Scientist: How does a small helical binder grip a surface that mixes greasy side chains, exposed backbone and charges of both signs? That is the problem at this site on methylglyoxal synthase from Acuticoccus.

The target sequence: MDGQKRIALSAHDAAKPTLAAWAFANERALTAHRLTATGNTGRLLLAQTNLKADCLRSGALGGDMELGAMIAEGRIDLLILFTDPLTPKPHDLDPAPLVRVAAISQTVIALNEATADFILRSELMARPYPRPHAPPALPAVTQRIDARKGLA

The starting design, a 92-residue minibinder: SQKKNIAKQFRQAAAKYAKSQKLAKEAEEAGGGKKAKKLERQARELLKKINAQLEYLADLYEQYVADEERRRRRRRGGDRDDRDDRRRRRRR

In silico complex, binder last:
């Protein structure tokens, strides 16, 4: 990963205000990096901070699945995903599959504010860091229409 | 071809998730009663399917990475290098 990090920001509904407050408190450090946010998280960040974040096109209401694709494609360096186990919502997405994809890909993961604070203050945030055991990225795009075209 | 589709399937799950969240919101707006319970059940069932799909995709990604690591190791050293082949010598 380069000196400028690609940071994904997402939170369960109950943790979104905490993430937004954290981002505001750390706005200066975060502006050095490229930010991607899931839809409702992105809207809250735009309302409460001066940060510029790309909101995912897959739907403002929980682009965590788009984040999974991007992580597998090697496009995310740091995943900040705040959950709230004390106030679980029945419609919150289970974070475990996403966390597993991030772990396999050597994506840096913060699941809470304390971890995000430690990471953001690391000297590694400012310098290039080659991922140990860089996994092969999935192809970013252009799936040909699959082989069944031989049907014609 | 399944490996090439992993990222696409993640993106397809995003549309299903948006639908699940819309159903949950409609259930809240309906208040209580039979309609709200039906919508909530539909949202929960769809989310359950989405979670299962994500677990499956994580499994596929893990397998993809494992297969690529195995290919990389084969290029470097062949089947015998690290084993010292103690077990395999007894097979003769």
């Amino acid at each position: 990963m380069d000196g400028q990090k690609r940071i994904a920001l997402s939170a369960h509904d109950a943790a979104k205000p905490t993430l937004a407050a954290w981002a505001f408190a750390n706005e200066r450090a975060l502006t050095a990096h490229r930010l991607t946010a899931t839809g409702n998280t992105g809207r809250l960040l735009l309302a409460q901070t001066n940060l510029k974040a790309d909101c995912l096109r897959s739907g403002a209401l929980g682009g965590d699945m788009e984040l999974g694709a991007m992580i597998a494609e090697g496009r995310i360096d740091l995943l900040i995903l705040f959950t709230d186990p004390l106030t679980p919502k029945p419609h919150d997405l289970d974070p475990a599959p996403l966390v597993r994809v991030a772990a396999i890909s050597q994506t840096v993961i913060a699941l809470n504010e304390a971890t995000a604070d430690f990471i953001l203050r690391s000297e590694l945030m400012a310098r290039p860091y080659p991922r140990p055991h860089a996994p092969p990225a999935l192809p970013a795009v252009t799936q040909r229409i699959d082989a069944r075209k031989g049907l014609a | 071809s399944q490996k090439k589709n992993i990222a696409k399937q993640f993106r397809q799950a995003a549309a299903k998730y948006a639908k699940s969240q819309k159903l949950a919101k409609e259930a809240e707006e309906a208040g209580g009663g039979k309609k709200a319970k039906k919508l909530e059940r539909q949202a929960r069932e769809l989310l359950k399917k989405i979670n299962a799909q994500l677990e499956y995709l994580a499994d596929l990604y893990e397998q993809y990475v494992a297969d690529e690591e195995r290919r990389r190791r084969r290029r470097r050293g062949g089947d015998r290098d690290d084993r010292d082949d103690r077990r395999r010598r007894r097979r003769r």

Colleague: It lays two helices across the site. The first covers the target's Met65 and Ala69, and the second runs past its Leu93, Pro97, Arg100 and Ile104. Every structure and binding effect here is computed, not measured.

Scientist: Each step starts from the best design so far, the template. How would N51Q change the interaction?

Colleague: It is predicted to strengthen it. On the second helix, Asn51 hydrogen-bonds to the backbone of target Asp94. Glutamine keeps that bond and also rests against the aspartate, probably thanks to its extra methylene. N51Q enters the template.

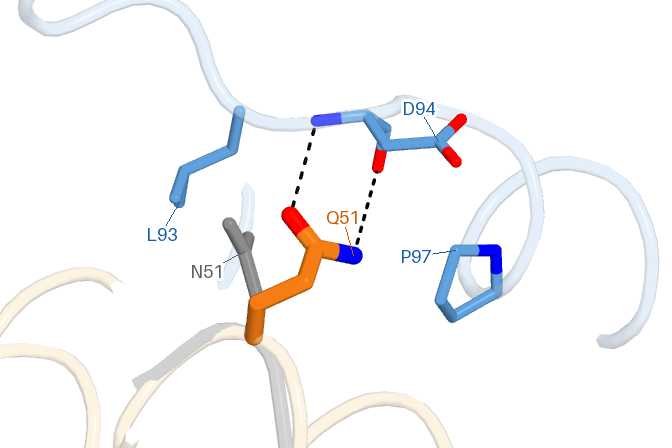
N51Q beside target Leu93, Asp94 and Pro97, with the old side chain gray, the new one orange and the target's residues blue. These views use one predicted model apiece and draw its polar contacts as dashes; some don't hold up in repeat predictions, and the text doesn't count them.

Scientist: Does the variant with L47A and I50H lose affinity?

Colleague: Yes, the model says it does. Both second-helix residues graze target Leu93, and neither replacement reaches it, with His50 brushing Met65 instead. Thinner hydrophobic cover may be the cost, though the swaps can't be separated.

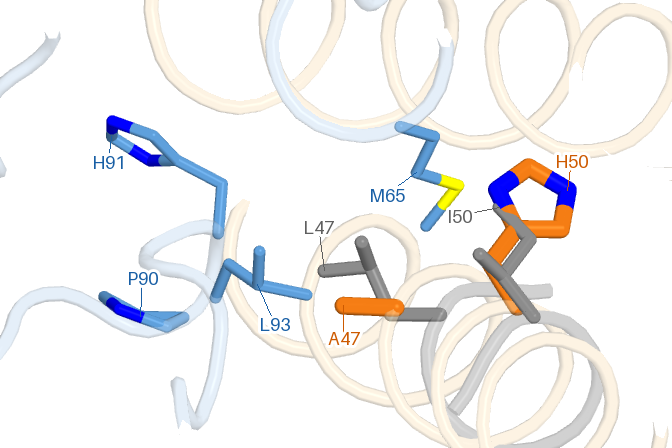
L47A and I50H near target Met65, Pro90, His91 and Leu93.

Scientist: A basic question: what do K4E and Y17F do to affinity?

Colleague: They raise it, by prediction. Both are on the first helix, where position 4 has no lasting contact either way. Phe17 gives up tyrosine's hydrogen bond to the target's His91 backbone, keeps Met65 and Leu93, and adds Ala60. The binder shifts, bringing its Lys3 onto target Ala72 and Glu73, and its Phe10 onto Val101. A nonpolar ring plausibly suits that greasy patch, but neither swap is tested alone. Both carry forward.

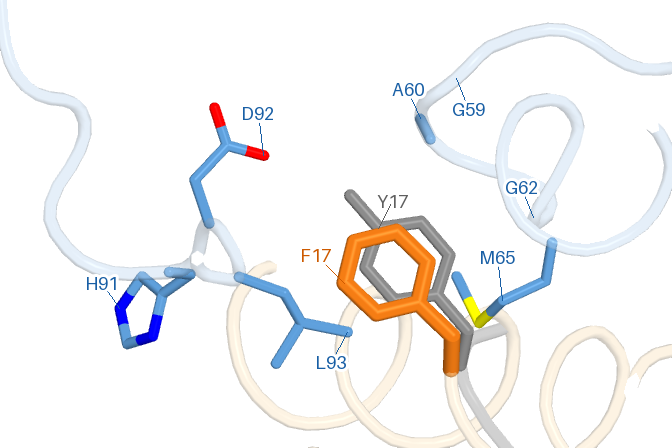
Y17F among target Ala60, Met65, His91 and Leu93, with the old binder laid onto the new pose.

Scientist: Is binding better after A7S and I50V, or not?

Colleague: Not better; predicted binding is worse. The first helix's Ala7 sits against target Ala69 and Glu73. Serine hydrogen-bonds to Glu73 and meets Val141 but leaves Ala69, while Val50 settles against Met65. The binder slides, undoing the contacts its Lys3 and Phe10 just gained, which may outweigh the new bond.

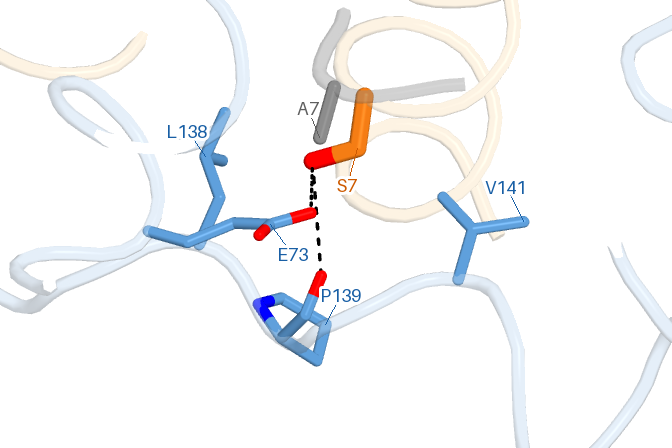
A7S near target Glu73 and Val141, with the old binder laid onto the new pose.

Scientist: Is the interaction likely to be reinforced by A18F and A58Q?

Colleague: No, likely badly undermined. Ala18, on the first helix, touches target Leu61, and Ala58, on the second, touches Pro97 and Arg100. The variant docks differently, with Phe18 against Arg57, Gly62 and Glu66, and Gln58 hydrogen-bonded to Arg100. Perhaps one or both positions lack room for a larger side chain.

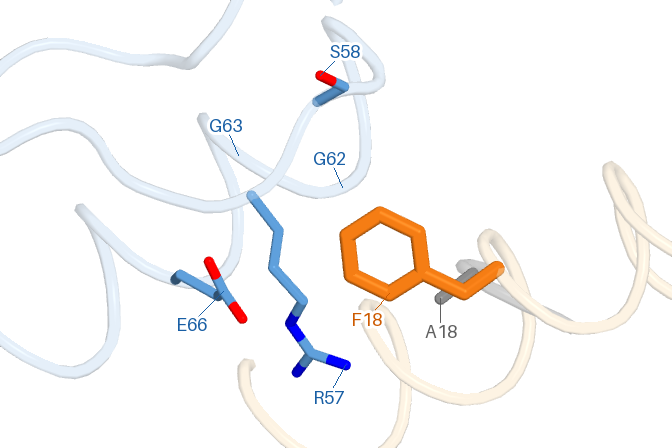
A18F near target Arg57, Gly62 and Glu66, with the old binder laid onto the new pose.

Scientist: How would Q21F and E55R change the interaction?

Colleague: They are expected to weaken it sharply. The first helix's Gln21 touches target Ala60 and hydrogen-bonds to the His91 backbone, which a phenyl ring cannot do. Glu55, on the second, skims Pro97 and Arg100, so arginine could bring like charges together. These are guesses, since the variant yields no reliable pose.

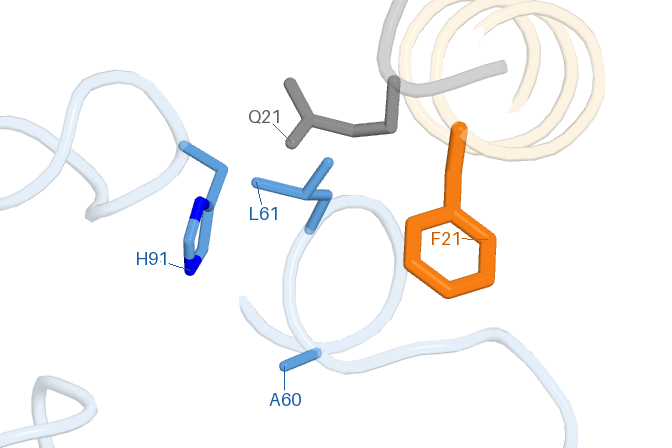
Q21F with target Ala60, Leu61 and His91.

Scientist: Does the variant with L54M and D59L lose affinity?

Colleague: Yes, modelled affinity falls. On the second helix, Met54 keeps leucine's contacts with target Met65 and Pro97, but Leu59 cannot replace aspartate's salt bridge to Arg100. That missing charge is the natural suspect, although the pose also moves and methionine may contribute.

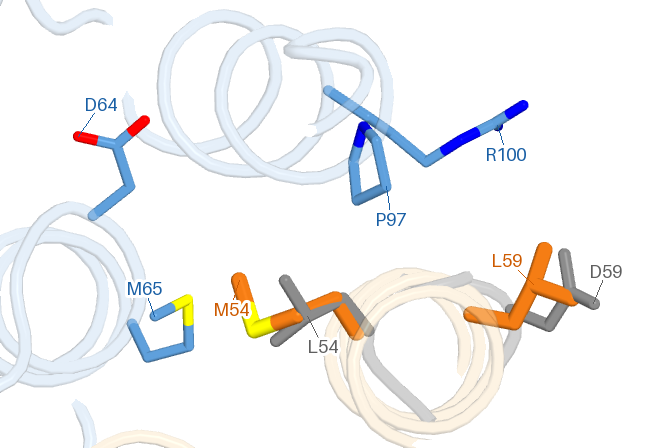
L54M and D59L near target Met65, Pro97 and Arg100, with the old binder laid onto the new pose.

Scientist: What does A7S do to affinity on its own?

Colleague: It greatly reduces predicted affinity. Serine again trades target Ala69 for Val141 and a hydrogen bond to Glu73. Binder Lys3 moves over to Leu138 and Pro139, and Phe10 leaves Val101. So this swap suffices to do harm, apparently by unseating the first helix.

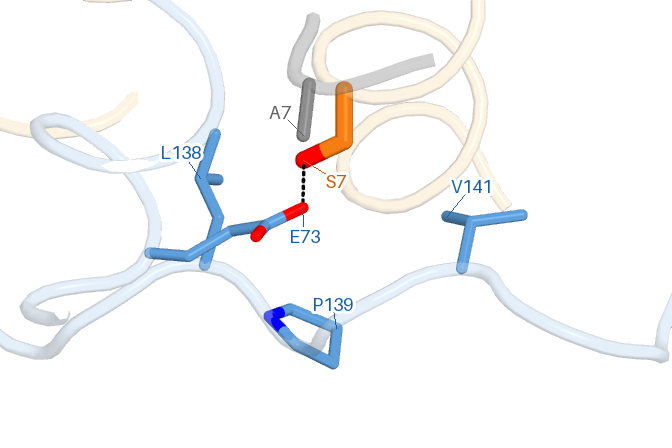
A7S beside target Glu73, Leu138, Pro139 and Val141, with the old binder laid onto the new pose.

Scientist: Is binding better after K3L, or not?

Colleague: Not better; about unchanged in the prediction. Near the binder's N-terminus, lysine lies against target Ala72 and Glu73, whereas leucine turns to the nonpolar Pro136, Ala137 and Leu138. Binder Arg72 loses its hold on target His133, so gains and losses may cancel. The template keeps lysine.

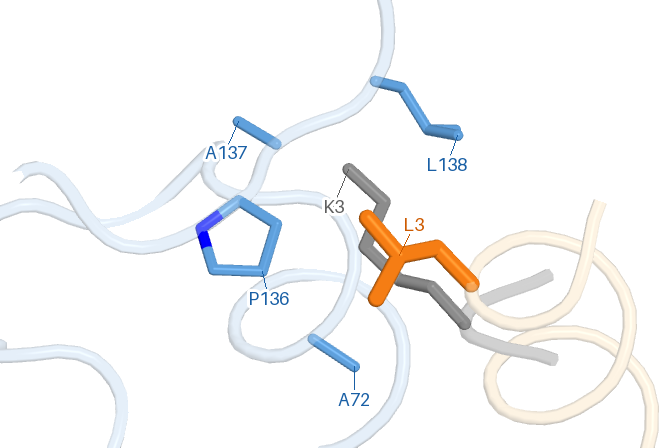
K3L near target Ala72, Pro136, Ala137 and Leu138, with the old binder laid onto the new pose.

Scientist: Is the interaction likely to be reinforced by I50V and E69N?

Colleague: No, likely undermined. Val50 leans on target Leu93, which isoleucine only grazes. Farther along the second helix, Glu69 lies against target His133, while the shorter, neutral asparagine just brushes Pro136. Binder Lys3 and Gln21 also lose packing. These losses may add up, but neither swap can be singled out.

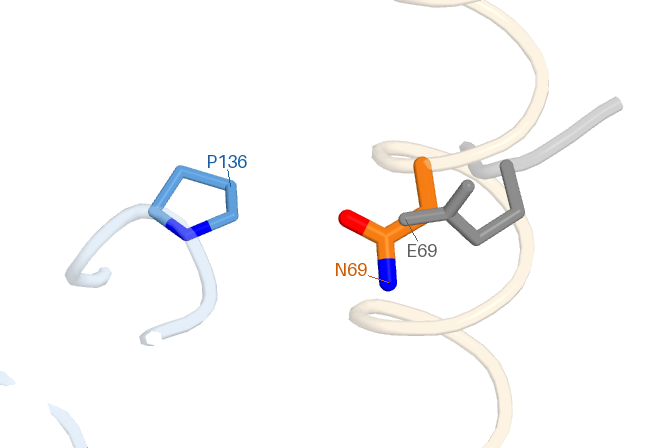
E69N near target Pro136, with the old binder laid onto the new pose.

Scientist: How would A15M and R44L change the interaction?

Colleague: They likely wouldn't change it, according to the model. Position 15, on the first helix, makes no consistent contact as either residue. On the second, Arg44 skims target Pro90 and His91, and leucine sits more firmly on His91. That peripheral contact seems to add little, and neither swap is kept.

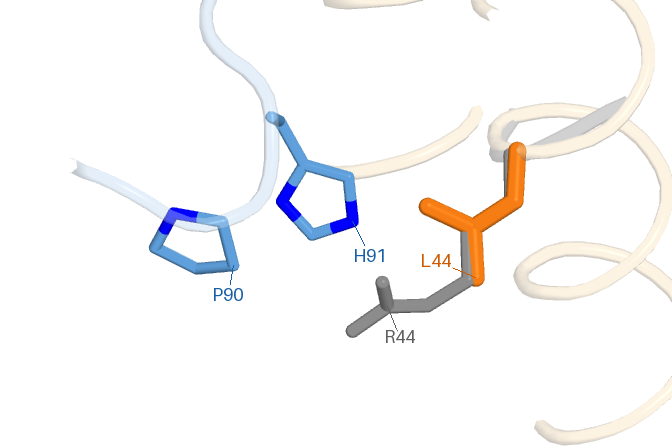
R44L beside target Pro90 and His91.

Scientist: Does the R72Q variant lose affinity?

Colleague: No, predicted affinity is roughly preserved. Late in the second helix, Arg72 lies against target His133 and hydrogen-bonds to it, while glutamine merely grazes Ala134. That bond appears dispensable, perhaps because water competes for it at the rim. The template stays.

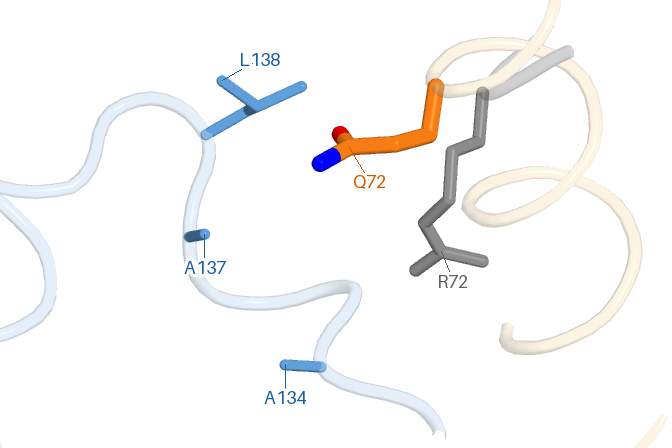
R72Q near target Ala134, Ala137 and Leu138, with the old binder laid onto the new pose.

Scientist: What do F10V and R73E do to affinity?

Colleague: They reduce it in the model. From the first helix, Phe10 spans target Met65, Gly68, Ala69 and Val101, while valine reaches only Met65 and Glu66. On the second, Arg73 touches target Pro136, and glutamate finds no regular partner. The pose shifts. Losing the broad ring seems the likelier cause, though it isn't isolated.

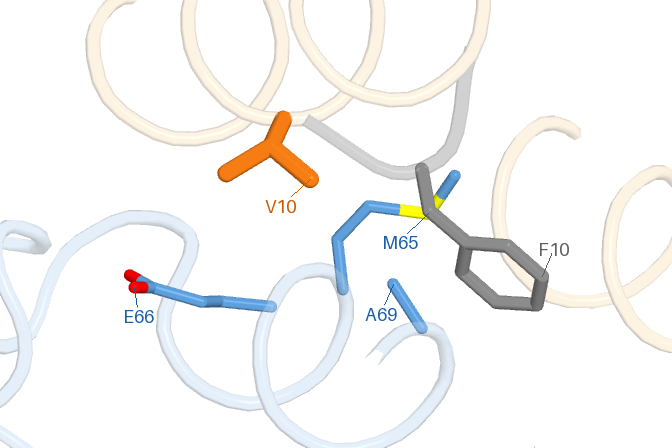
F10V near target Met65, Glu66 and Ala69, with the old binder laid onto the new pose.

Scientist: Is binding better after Q21M and L47Y, or not?

Colleague: No, it's predicted to be much worse. Met21 loses glutamine's hydrogen bond to the target's His91 backbone and only brushes Ser58 and Leu61. Tyr47 keeps His91 but exchanges Leu93 for Leu61 and Pro90. The binder shifts, and its Ala24 and Glu40 let go of His91, suggesting that the fit around this loop is spoiled.

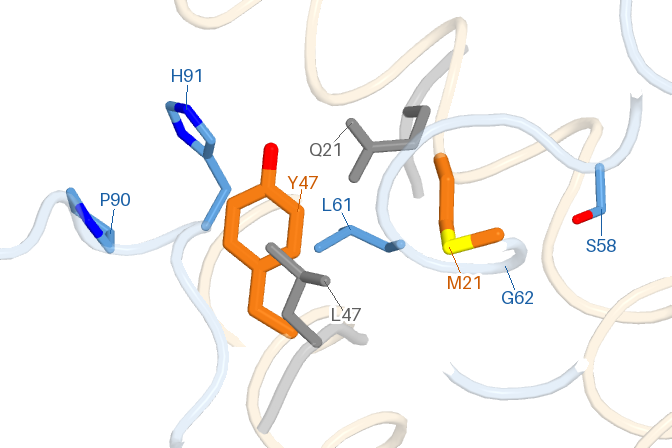
Q21M and L47Y near target Ser58, Leu61, Pro90 and His91, with the old binder laid onto the new pose.

Scientist: Is the interaction likely to be reinforced by A7I?

Colleague: No, likely weakened. Isoleucine touches target Ala72 and Glu73 but, like serine, loses Ala69, and binder Lys3 comes off Ala72. With both a polar and a greasy replacement faring worse, I infer that alanine's compact fit matters here.

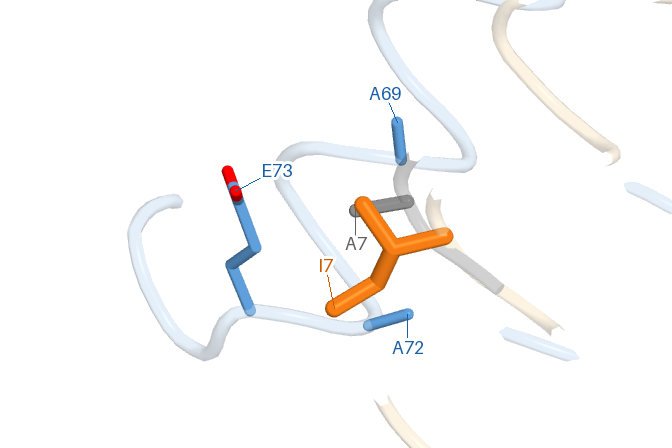
A7I beside target Ala69, Ala72 and Glu73.

Scientist: How would A7R and Y61I change the interaction?

Colleague: They would weaken it greatly, the model suggests, and no trustworthy pose emerges. Arginine is far bulkier than Ala7, while isoleucine removes the second-helix ring that covers target Ala72, Val101, Ile104 and Ser105. Either could be responsible.

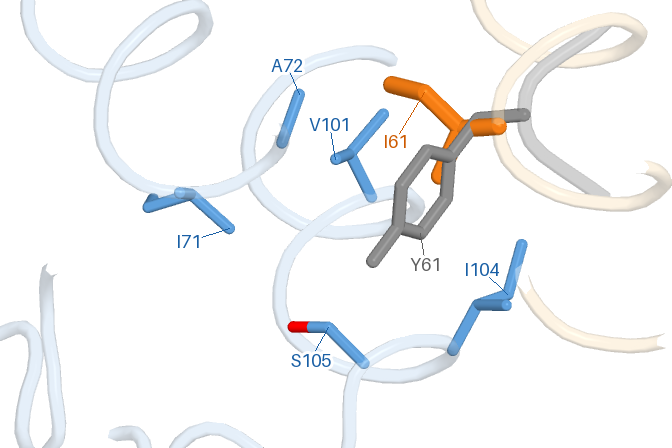
Y61I near target Ala72, Val101, Ile104 and Ser105, with the variant laid onto the earlier design's pose.

Scientist: Which design comes out best overall?

Colleague: The template carrying K4E, Y17F and N51Q. It is predicted to bind far better than the start, with a confidently modelled interface.

Its sequence: SQKENIAKQFRQAAAKFAKSQKLAKEAEEAGGGKKAKKLERQARELLKKIQAQLEYLADLYEQYVADEERRRRRRRGGDRDDRDDRRRRRRR

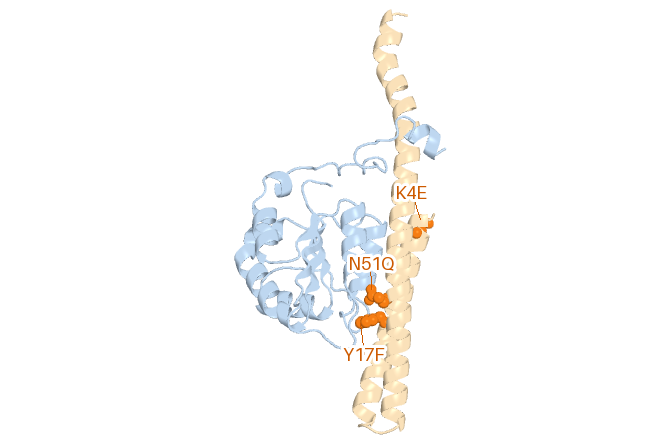
The final complex, with the target pale blue, the binder pale orange and the side chains that differ from the start as orange spheres.

Scientist: So what does this target want from a binder?

Colleague: The predictions favor a hydrophobic center, with binder Phe10, Phe17, Leu47 and Leu54 over the target's Met65, Leu93 and Pro97, and Tyr61 over its Val101 and Ile104. Around that, they favor glutamines at binder positions 21 and 51, bonding to the target's His91 and Asp94 backbone, and acidic Asp59 and Glu62 facing its Arg100. Binder position 7 does best as alanine, and small residues look safest at 18 and 58, while 3, 15, 44 and 72 seem tolerant. Much of this rests on paired swaps or contacts alone, but the predictions argue against crowding the alanine positions, shrinking the aromatic rings, or trading the central hydrogen bonds and salt bridges for grease.